# A nanobody against a Cytophagales acyl carrier protein

The starting design is a nanobody (VHH) that lies against a mostly helical face of its target, an acyl carrier protein from Cytophagales, using CDR2, CDR3 and part of its framework.

Target sequence: MNVISTYKRIITVFQQYGIKTTGIKKFATFYNDLKMDPVFVMGLIFELELVAKRELVDDQIAMVDSPAQLVTLLINARSENNMLL

Starting design: EVQLVESGGGLVQPGGSLRLSCAASGFTVSDYSVGWFRQAPGQEREFVALIGPSDGNTDYSDSARGRFTISRDNAKNTVYLQMNSLKPEDTGVYFCAARQDPGIAGGVTRAYWGQGTQVTVSS

Predicted starting complex, target first:
């Protein structure tokens, strides 16, 4: 139930960054395929952490690659015992 | 010891302006991504603006773009949020947060957060 609401918020954040999350485009890499400046990737991560109420650690942030992978990291982090807010 | 202290909040009328300050100690702000976030009563904390390390590229939420400006003064080790054309919906507690760029940090795992400063926009 809250999962659907969280997913919609995640999609909204990606849309604000101009990132397509449907089909094969969800595997496009932030730095190489989408050519994003690191500040936008960090802003995206901050926003998604707030929406998902999870915090990624530096090792996970360093592994952030694509929209699909980022969602997977956040969902797995959400199943752990932590709270951003 | 890493510390972020926000200041500059207050009561302002719609259409007014405020400048928030985030004074950092224990680290150099130009080595971090530093941003502003806000939380209205009964709402979740939301992103407002971020300034990146070194070159200081910026990112804004849609609600902030065009009205708010994030900036950095390296000599004062301080990040600012200039807020113009304020609206009642901008009311909330504004938090400063910093996270080290993964390419620089040797293992910092969490963002550092300030305690927040209250902004109230009311006629």
């Amino acid at each position: 139930m809250n999962v659907i609401s969280t997913y919609k918020r995640i999609i909204t954040v990606f849309q604000q960054y101009g990132i397509k999350t449907t089909g094969i485009k969800k595997f496009a890499t932030f730095y190489n395929d989408l050519k994003m400046d690191p500040v936008f990737v960090m802003g995206l991560i901050f926003e998604l952490e707030l929406v998902a109420k999870r915090e990624l650690v530096d090792d996970q942030i360093a592994m952030v690659d694509s929209p699909a992978q980022l969602v997977t990291l956040l969902i797995n982090a959400r199943s752990e015992n932590n709270m951003l807010l | 010891e890493v510390q972020l202290v926000e200041s500059g909040g207050g009561l302002v009328q719609p259409g007014g302006s405020l400048r928030l300050s985030c004074a950092a100690s224990g680290f150099t702000v130009s080595d971090y991504s530093v941003g502003w976030f806000r939380q209205a009563p009964g709402q979740e904390r939301e992103f407002v603006a971020l300034i990146g390390p070194s070159d200081g590229n910026t990112d804004y939420s849609d609600s902030a773009r065009g009205r708010f400006t994030i900036s950095r003064d390296n000599a004062k080790n301080t990040v600012y949020l200039q807020m113009n054309s304020l609206k009642p919906e901008d009311t909330g507690v504004y938090f400063c947060a910093a996270r080290q760029d993964p390419g620089i940090a040797g293992g910092v795992t969490r963002a550092y957060w300030g305690q927040g400063t209250q902004v109230t926009v009311s006629s």

Numbering runs sequentially along each chain, without an antibody numbering scheme. All structures and effects on binding described here come from computer prediction, and none has been measured in a laboratory.

Target Phe46 sits in the middle of the interface, surrounded by binder Phe37, Leu50, Ala97, Arg99 and Ala111. On one side, CDR2 covers target Val39 and Phe40 and hydrogen-bonds to target Tyr17 and Asp37. CDR3 reaches target Glu49 and Ile61. The framework covers target Glu47 and Leu50, while binder Glu44 forms salt bridges with target Arg9 and Lys53.

Every substitution is in the binder. Each variant is built on the running best and compared with it.

## The CDR loops at the edges of the site

Variant 1. What do p.Gln100Ala and p.Val108Gly, both in CDR3, do together?

Prediction: The variant comes out far ahead and becomes the running best. Binder Gln100 has no stable partner, and alanine only grazes target Met42. Binder Val108 just brushes target Asp58, whereas the Gly108 backbone hydrogen-bonds to target Asp58 and Asp59. Glycine's flexibility may let the loop settle against this acidic pair, although neither substitution is tested alone.

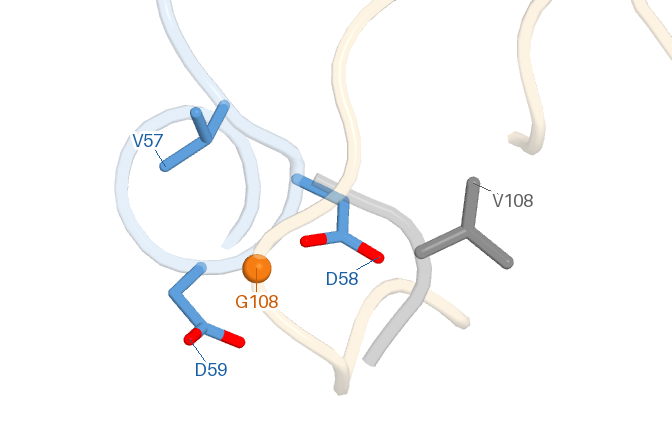
p.Val108Gly near target Val57, Asp58 and Asp59 (blue), with the old binder laid onto the new pose, the old residue in gray and the new in orange. The close-ups each come from a single predicted structure, whose polar contacts are dashed; the text follows the consensus of the predictions, so the two can differ.

Variant 2. How does p.Gly52Ile in CDR2 fare alongside p.Gly108His in CDR3?

Prediction: This pair comes out far behind, with no reliable placement on the target. In the running best, binder Gly52 skims target Val39, and binder Gly108 bonds to the acidic pair through its backbone. Added bulk could disturb either site, and the two effects cannot be separated.

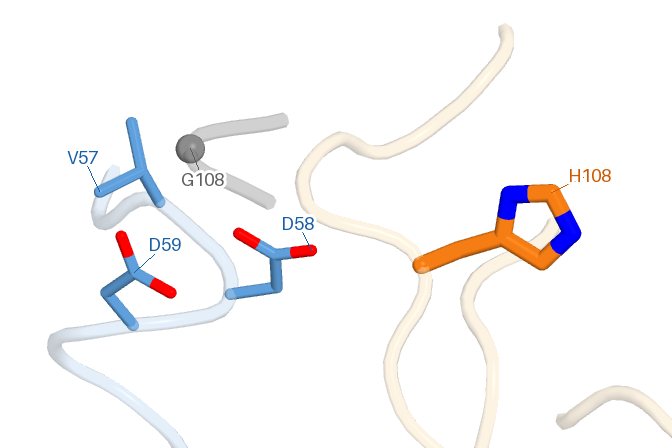
p.Gly108His, laid onto the earlier pose, beside target Val57, Asp58 and Asp59.

## The surface around target Phe46

Variant 3. What follows from p.Ala111Ser in CDR3?

Prediction: Serine puts the design far behind. The methyl group of binder Ala111 rests on target Phe46, and with a hydroxyl added, the complex is no longer modelled with confidence. Burying a polar group against that ring is probably costly.

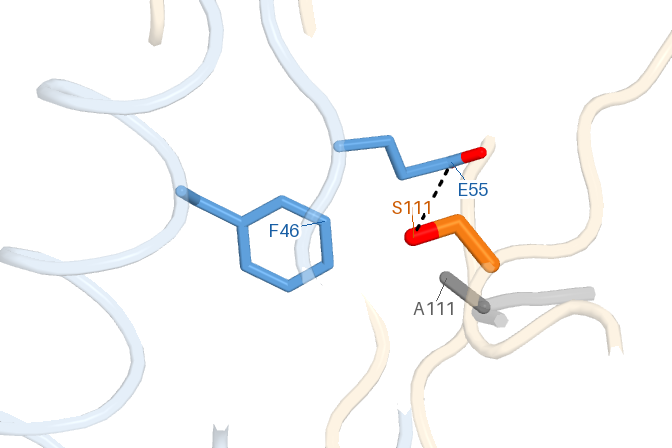
p.Ala111Ser with target Phe46 and Glu55.

Variant 4. What happens when p.Leu50Thr in CDR2 accompanies p.Thr109Ile in CDR3?

Prediction: The variant falls far behind, and its docking is uncertain. Binder Leu50 spans target Val39, Met42 and Phe46, while the backbone of binder Thr109 hydrogen-bonds to target Asp58. A shorter, more polar residue at binder position 50 may cover the hydrophobic patch poorly, but either substitution could be responsible.

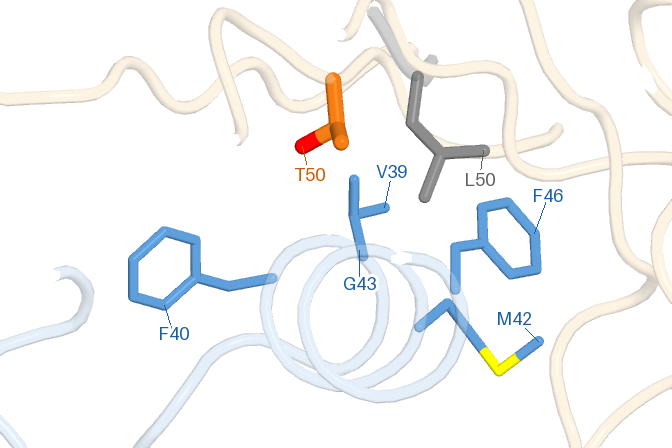
p.Leu50Thr facing target Val39, Phe40, Met42, Gly43 and Phe46.

Variant 5. How does p.Arg99Pro in CDR3 compare?

Prediction: It comes out far behind. Binder Arg99 lies along target Met42, Phe46 and Ile61 and ends in a salt bridge to target Glu49. With proline the nanobody sits differently, and the new residue meets target Gly43, Phe46 and Glu47. Losing arginine's combination of reach and charge is a plausible cause, and proline also constrains the backbone.

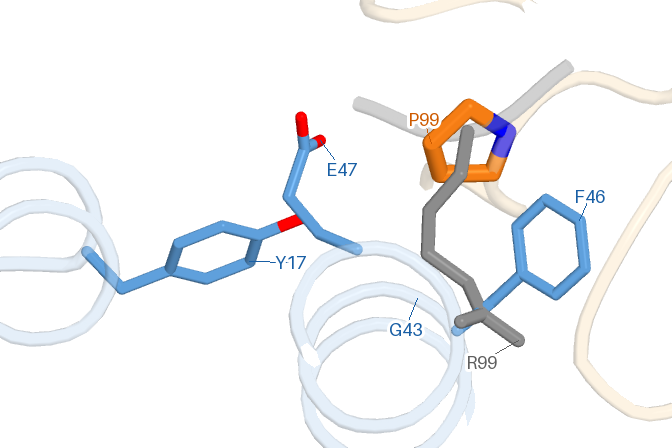
p.Arg99Pro, with the old binder laid onto the new pose, near target Tyr17, Gly43, Phe46 and Glu47.

Variant 6. What about an aromatic ring there, p.Arg99Phe?

Prediction: Phenylalanine also lands far behind, and no dependable arrangement emerges. A ring could in principle suit target Met42 and Phe46, but it is rigid and cannot replace the salt bridge to target Glu49.

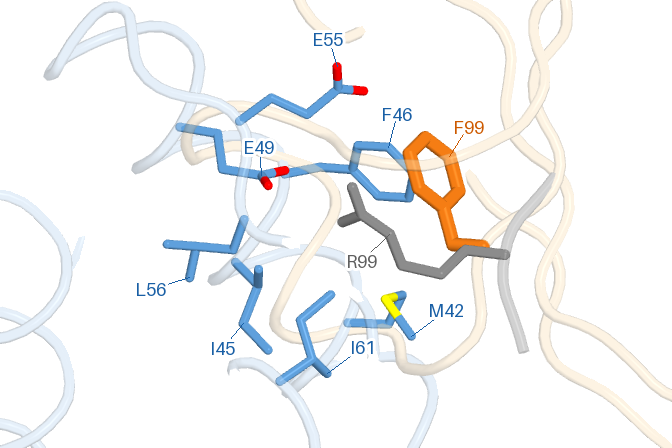
p.Arg99Phe, laid onto the earlier pose, among target Met42, Phe46, Glu49 and Ile61.

Variant 7. Where does p.Ala111Tyr leave the design?

Prediction: It ends up far behind, without a convincing fit. Binder Ala111 already reaches target Phe46, so there may be no room for tyrosine. Together with the serine result, this suggests a site for something both small and nonpolar.

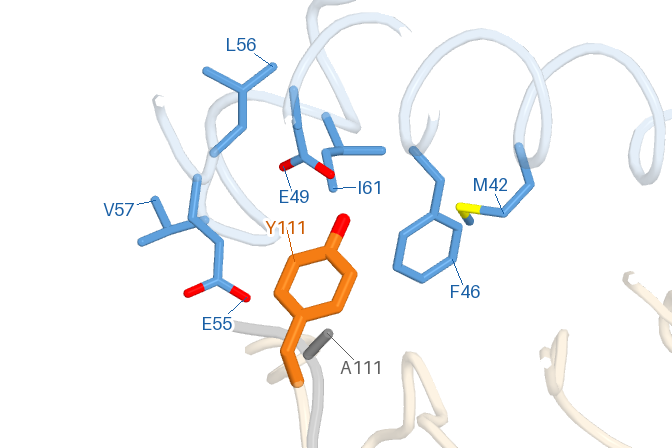
p.Ala111Tyr, laid onto the earlier pose, near target Phe46, Glu49, Glu55 and Val57.

## The CDR2 and CDR3 flanks

Variant 8. What is the effect of p.Arg110Ile in CDR3?

Prediction: Isoleucine comes out far behind. Binder Arg110 lies against target Glu55 and Val57 and forms a salt bridge with that glutamate. Isoleucine retains only the packing against target Glu55. Its shape, branched close to the backbone, may keep it from reaching target Val57.

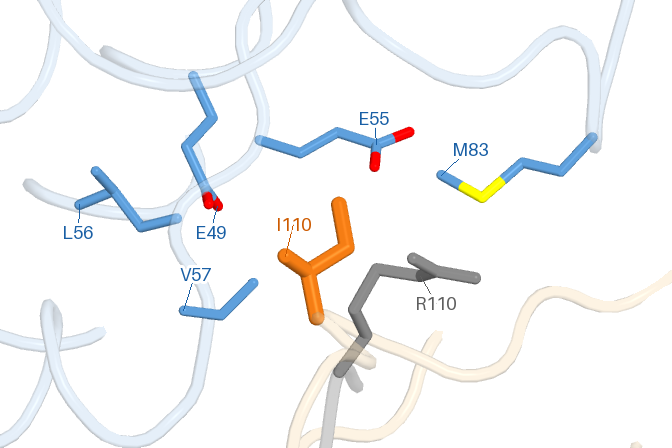
p.Arg110Ile beside target Glu55, Leu56 and Val57.

Variant 9. How does the design respond to p.Asp59Gly in CDR2?

Prediction: It drops far behind, and its position on the target becomes uncertain. Binder Asp59 hydrogen-bonds to target Tyr17 and rests against both that ring and target Phe40. Glycine leaves no side chain to cover this aromatic surface and may also loosen the backbone.

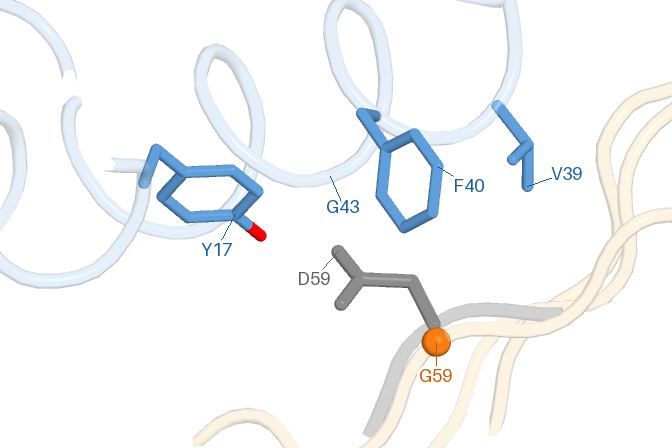
p.Asp59Gly, laid onto the earlier pose, with target Tyr17, Val39, Phe40 and Gly43.

Variant 10. What comes of combining p.Asn57Leu in CDR2 with p.Ala100Phe in CDR3?

Prediction: The combination comes out far behind and yields no trustworthy complex. Binder Asn57 touches target Val39 and hydrogen-bonds to target Asp37, a bond that leucine's side chain cannot make. Binder Ala100, which only grazes target Met42, becomes much larger. This variant alone cannot apportion the loss.

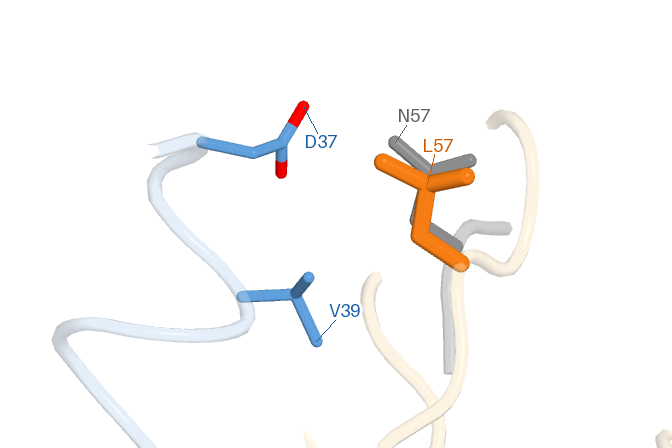
p.Asn57Leu next to target Asp37 and Val39.

Variant 11. How does an aliphatic side chain perform in p.Arg99Leu?

Prediction: Leucine finishes far behind, with no settled placement. Like proline and phenylalanine, it offers hydrocarbon to target Met42 and Phe46 but no charge to target Glu49. All three results suggest that nonpolar surface alone is insufficient here.

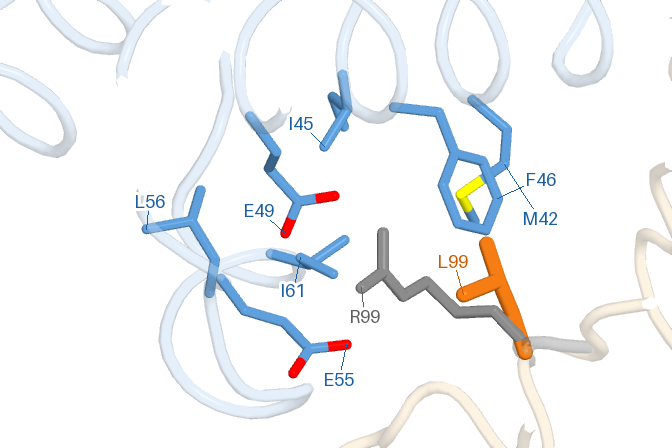
p.Arg99Leu, laid onto the earlier pose, among target Met42, Phe46, Glu49 and Ile61.

Variant 12. What does p.Ala100Phe do by itself?

Prediction: Alone, it still comes out far behind, and the docking is again unreliable. It is therefore enough to account for variant 10, leaving the effect of p.Asn57Leu unknown. Alanine's faint contact with target Met42 does not explain so large a loss, though a ring might disrupt the loop's shape.

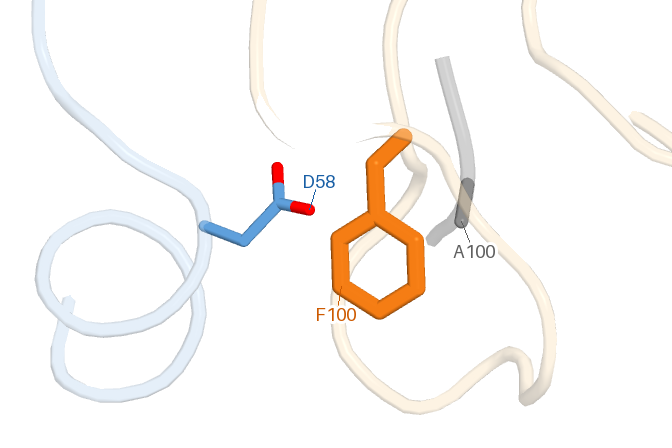
p.Ala100Phe with target Asp58.

Variant 13. What happens with p.Gly52Arg in CDR2?

Prediction: Arginine leaves the design far behind, with no clear way to sit on the target. Binder Gly52 lightly touches target Val39 without any side chain, so a long, charged one probably crowds this approach.

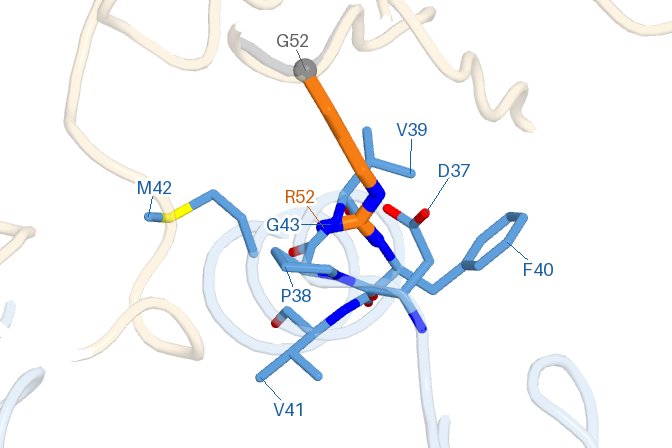
p.Gly52Arg, laid onto the earlier pose, against the target stretch from Asp37 to Gly43.

## Around the rim of the interface

Variant 14. How does p.Arg110Leu in CDR3 fare?

Prediction: Leucine comes out ahead and is carried into the running best. It gives up the salt bridge but maintains packing against both target Glu55 and Val57, so the charge appears dispensable. Leucine branches farther from the backbone than isoleucine does, which may explain why it holds the valine contact that its isomer loses.

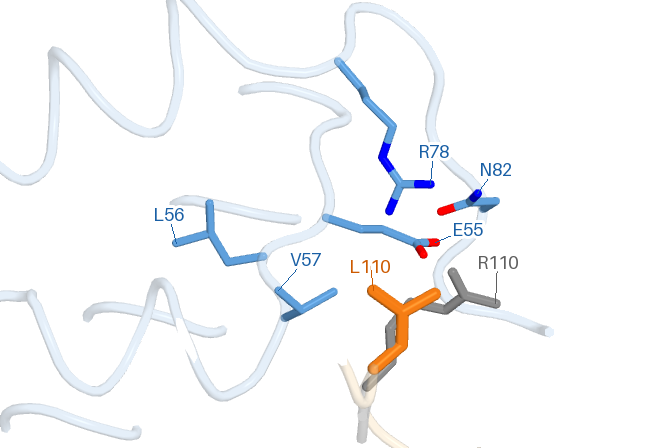
p.Arg110Leu near target Glu55, Leu56, Val57, Arg78 and Asn82.

Variant 15. What does p.Gly106Ser in CDR3 change?

Prediction: The variant comes out about level, and the running best keeps glycine. Binder Gly106 has no persistent target contact, while serine makes a backbone hydrogen bond to target Asp58. The bond brings no evident gain, perhaps because it merely replaces one to water.

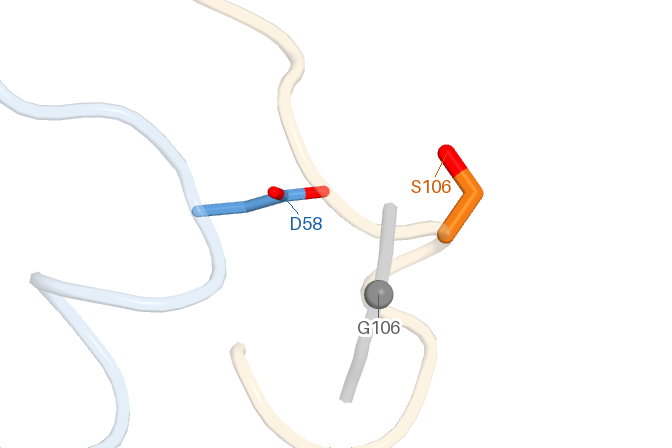
p.Gly106Ser beside target Asp58, with the old binder laid onto the new pose.

Variant 16. Where do p.Asp59Pro in CDR2 and p.Pro102Ala in CDR3 place the design?

Prediction: The pair finishes roughly level and is not carried forward. Binder Pro59 loses aspartate's bond to target Tyr17 but lies against target Val39 and Phe40. Binder Ala102 keeps contact with target Ala62 and lets go of Ile61. Binder Asn57 also shifts its packing from target Asp37 and Val39 to Phe40. Gains and losses may cancel, but the contrast with glycine suggests that packing at binder position 59 matters more than the hydrogen bond.

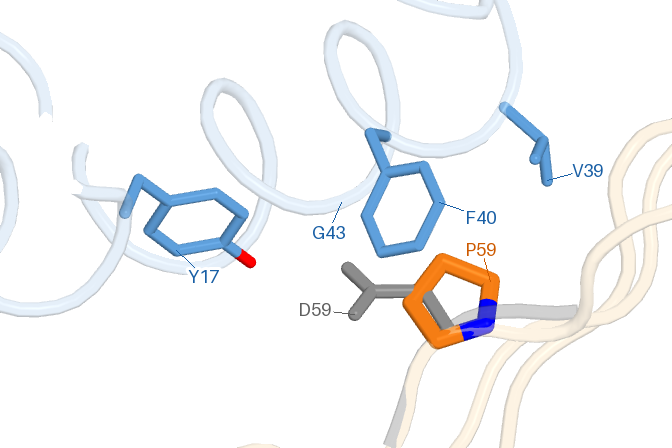
p.Asp59Pro facing target Tyr17, Val39, Phe40 and Gly43.

Variant 17. What results from p.Ser33Phe in CDR1?

Prediction: This variant comes out ahead and takes over as the running best. Binder Ser33 hardly reaches target Met42, whereas phenylalanine covers target Pro38, Val39 and Met42. Burying more of this nonpolar patch is the likely benefit. Elsewhere, binder Gly106 gains a backbone hydrogen bond to target Asp58.

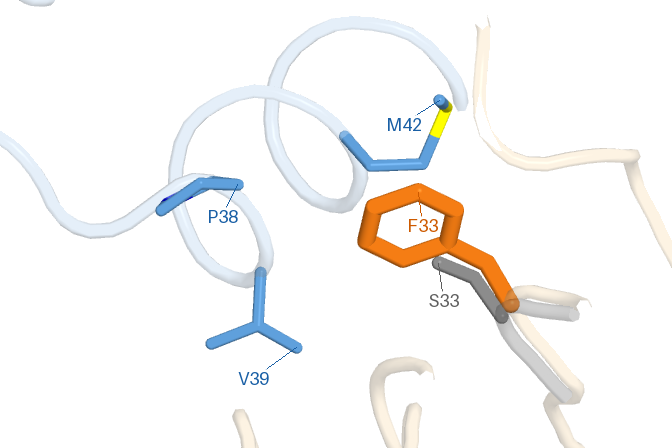
p.Ser33Phe with target Pro38, Val39 and Met42.

Variant 18. How do p.Leu50Asn and p.Asn57Tyr, both in CDR2, compare?

Prediction: Together they come out far behind. Binder Asn50 touches target Val39 and hydrogen-bonds to its backbone, but lacks leucine's contacts with target Met42 and Phe46. Binder Tyr57 still lies against target Asp37 and Val39, without asparagine's hydrogen bond. Binder Phe47 gains contact with target Gly43, while binder Asp59 and Ala111 lose their packing against target Tyr17 and Phe46, respectively. Poorer hydrophobic coverage would fit variant 4 as well, though neither substitution is isolated.

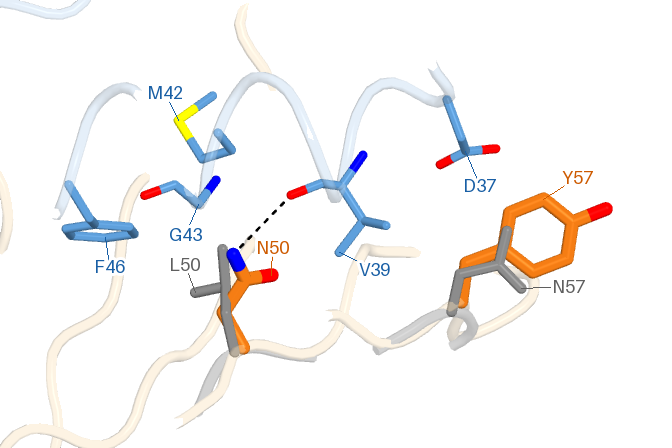
p.Leu50Asn and p.Asn57Tyr near target Asp37, Val39, Met42, Gly43 and Phe46.

## The whole interface

The overall best is variant 17, which carries p.Ser33Phe, p.Gln100Ala, p.Val108Gly and p.Arg110Leu. It comes out far ahead of the starting design in the prediction, and its interface is modelled with confidence.

Final design: EVQLVESGGGLVQPGGSLRLSCAASGFTVSDYFVGWFRQAPGQEREFVALIGPSDGNTDYSDSARGRFTISRDNAKNTVYLQMNSLKPEDTGVYFCAARADPGIAGGGTLAYWGQGTQVTVSS

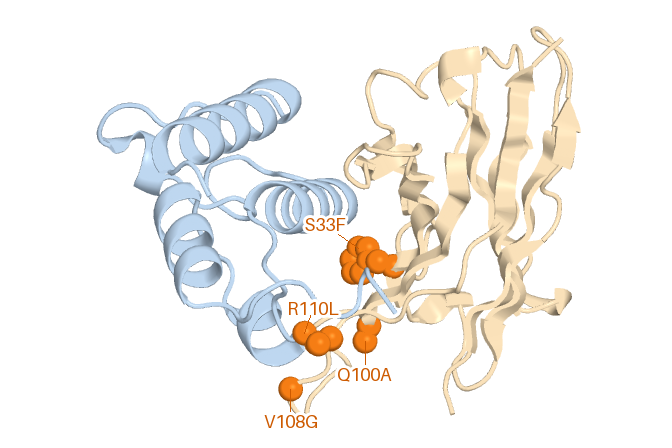
The final complex, with the target in pale blue, the binder in pale orange and the side chains that differ from the start as orange spheres.

The predictions favor nonpolar cover over the target helix bearing Pro38, Val39, Met42 and Phe46. In the binder, that means an aromatic ring at position 33, a small nonpolar residue at 111 and probably leucine at 50. Binder position 99 favors arginine, which can both lie along this surface and pair with target Glu49. The framework contacts of binder Phe37, Glu44, Arg45 and Phe47 persist, but no variant tests them.

At the edges, the predictions favor a CDR3 backbone close to target Asp58 and Asp59, as seen with binder Ala100 and Gly108 together. At binder position 110 they favor leucine, which reaches target Val57. Binder position 59 appears to need a side chain against target Phe40, and binder Asn57 supplies a hydrogen bond to target Asp37 whose separate value is untested.

The predictions weigh against bulk at binder positions 52, 100 and 111, serine at 111, glycine at 59, isoleucine at 110 and nonpolar replacements for Arg99. Across this interface, they reward well-fitted packing more consistently than an extra hydrogen bond.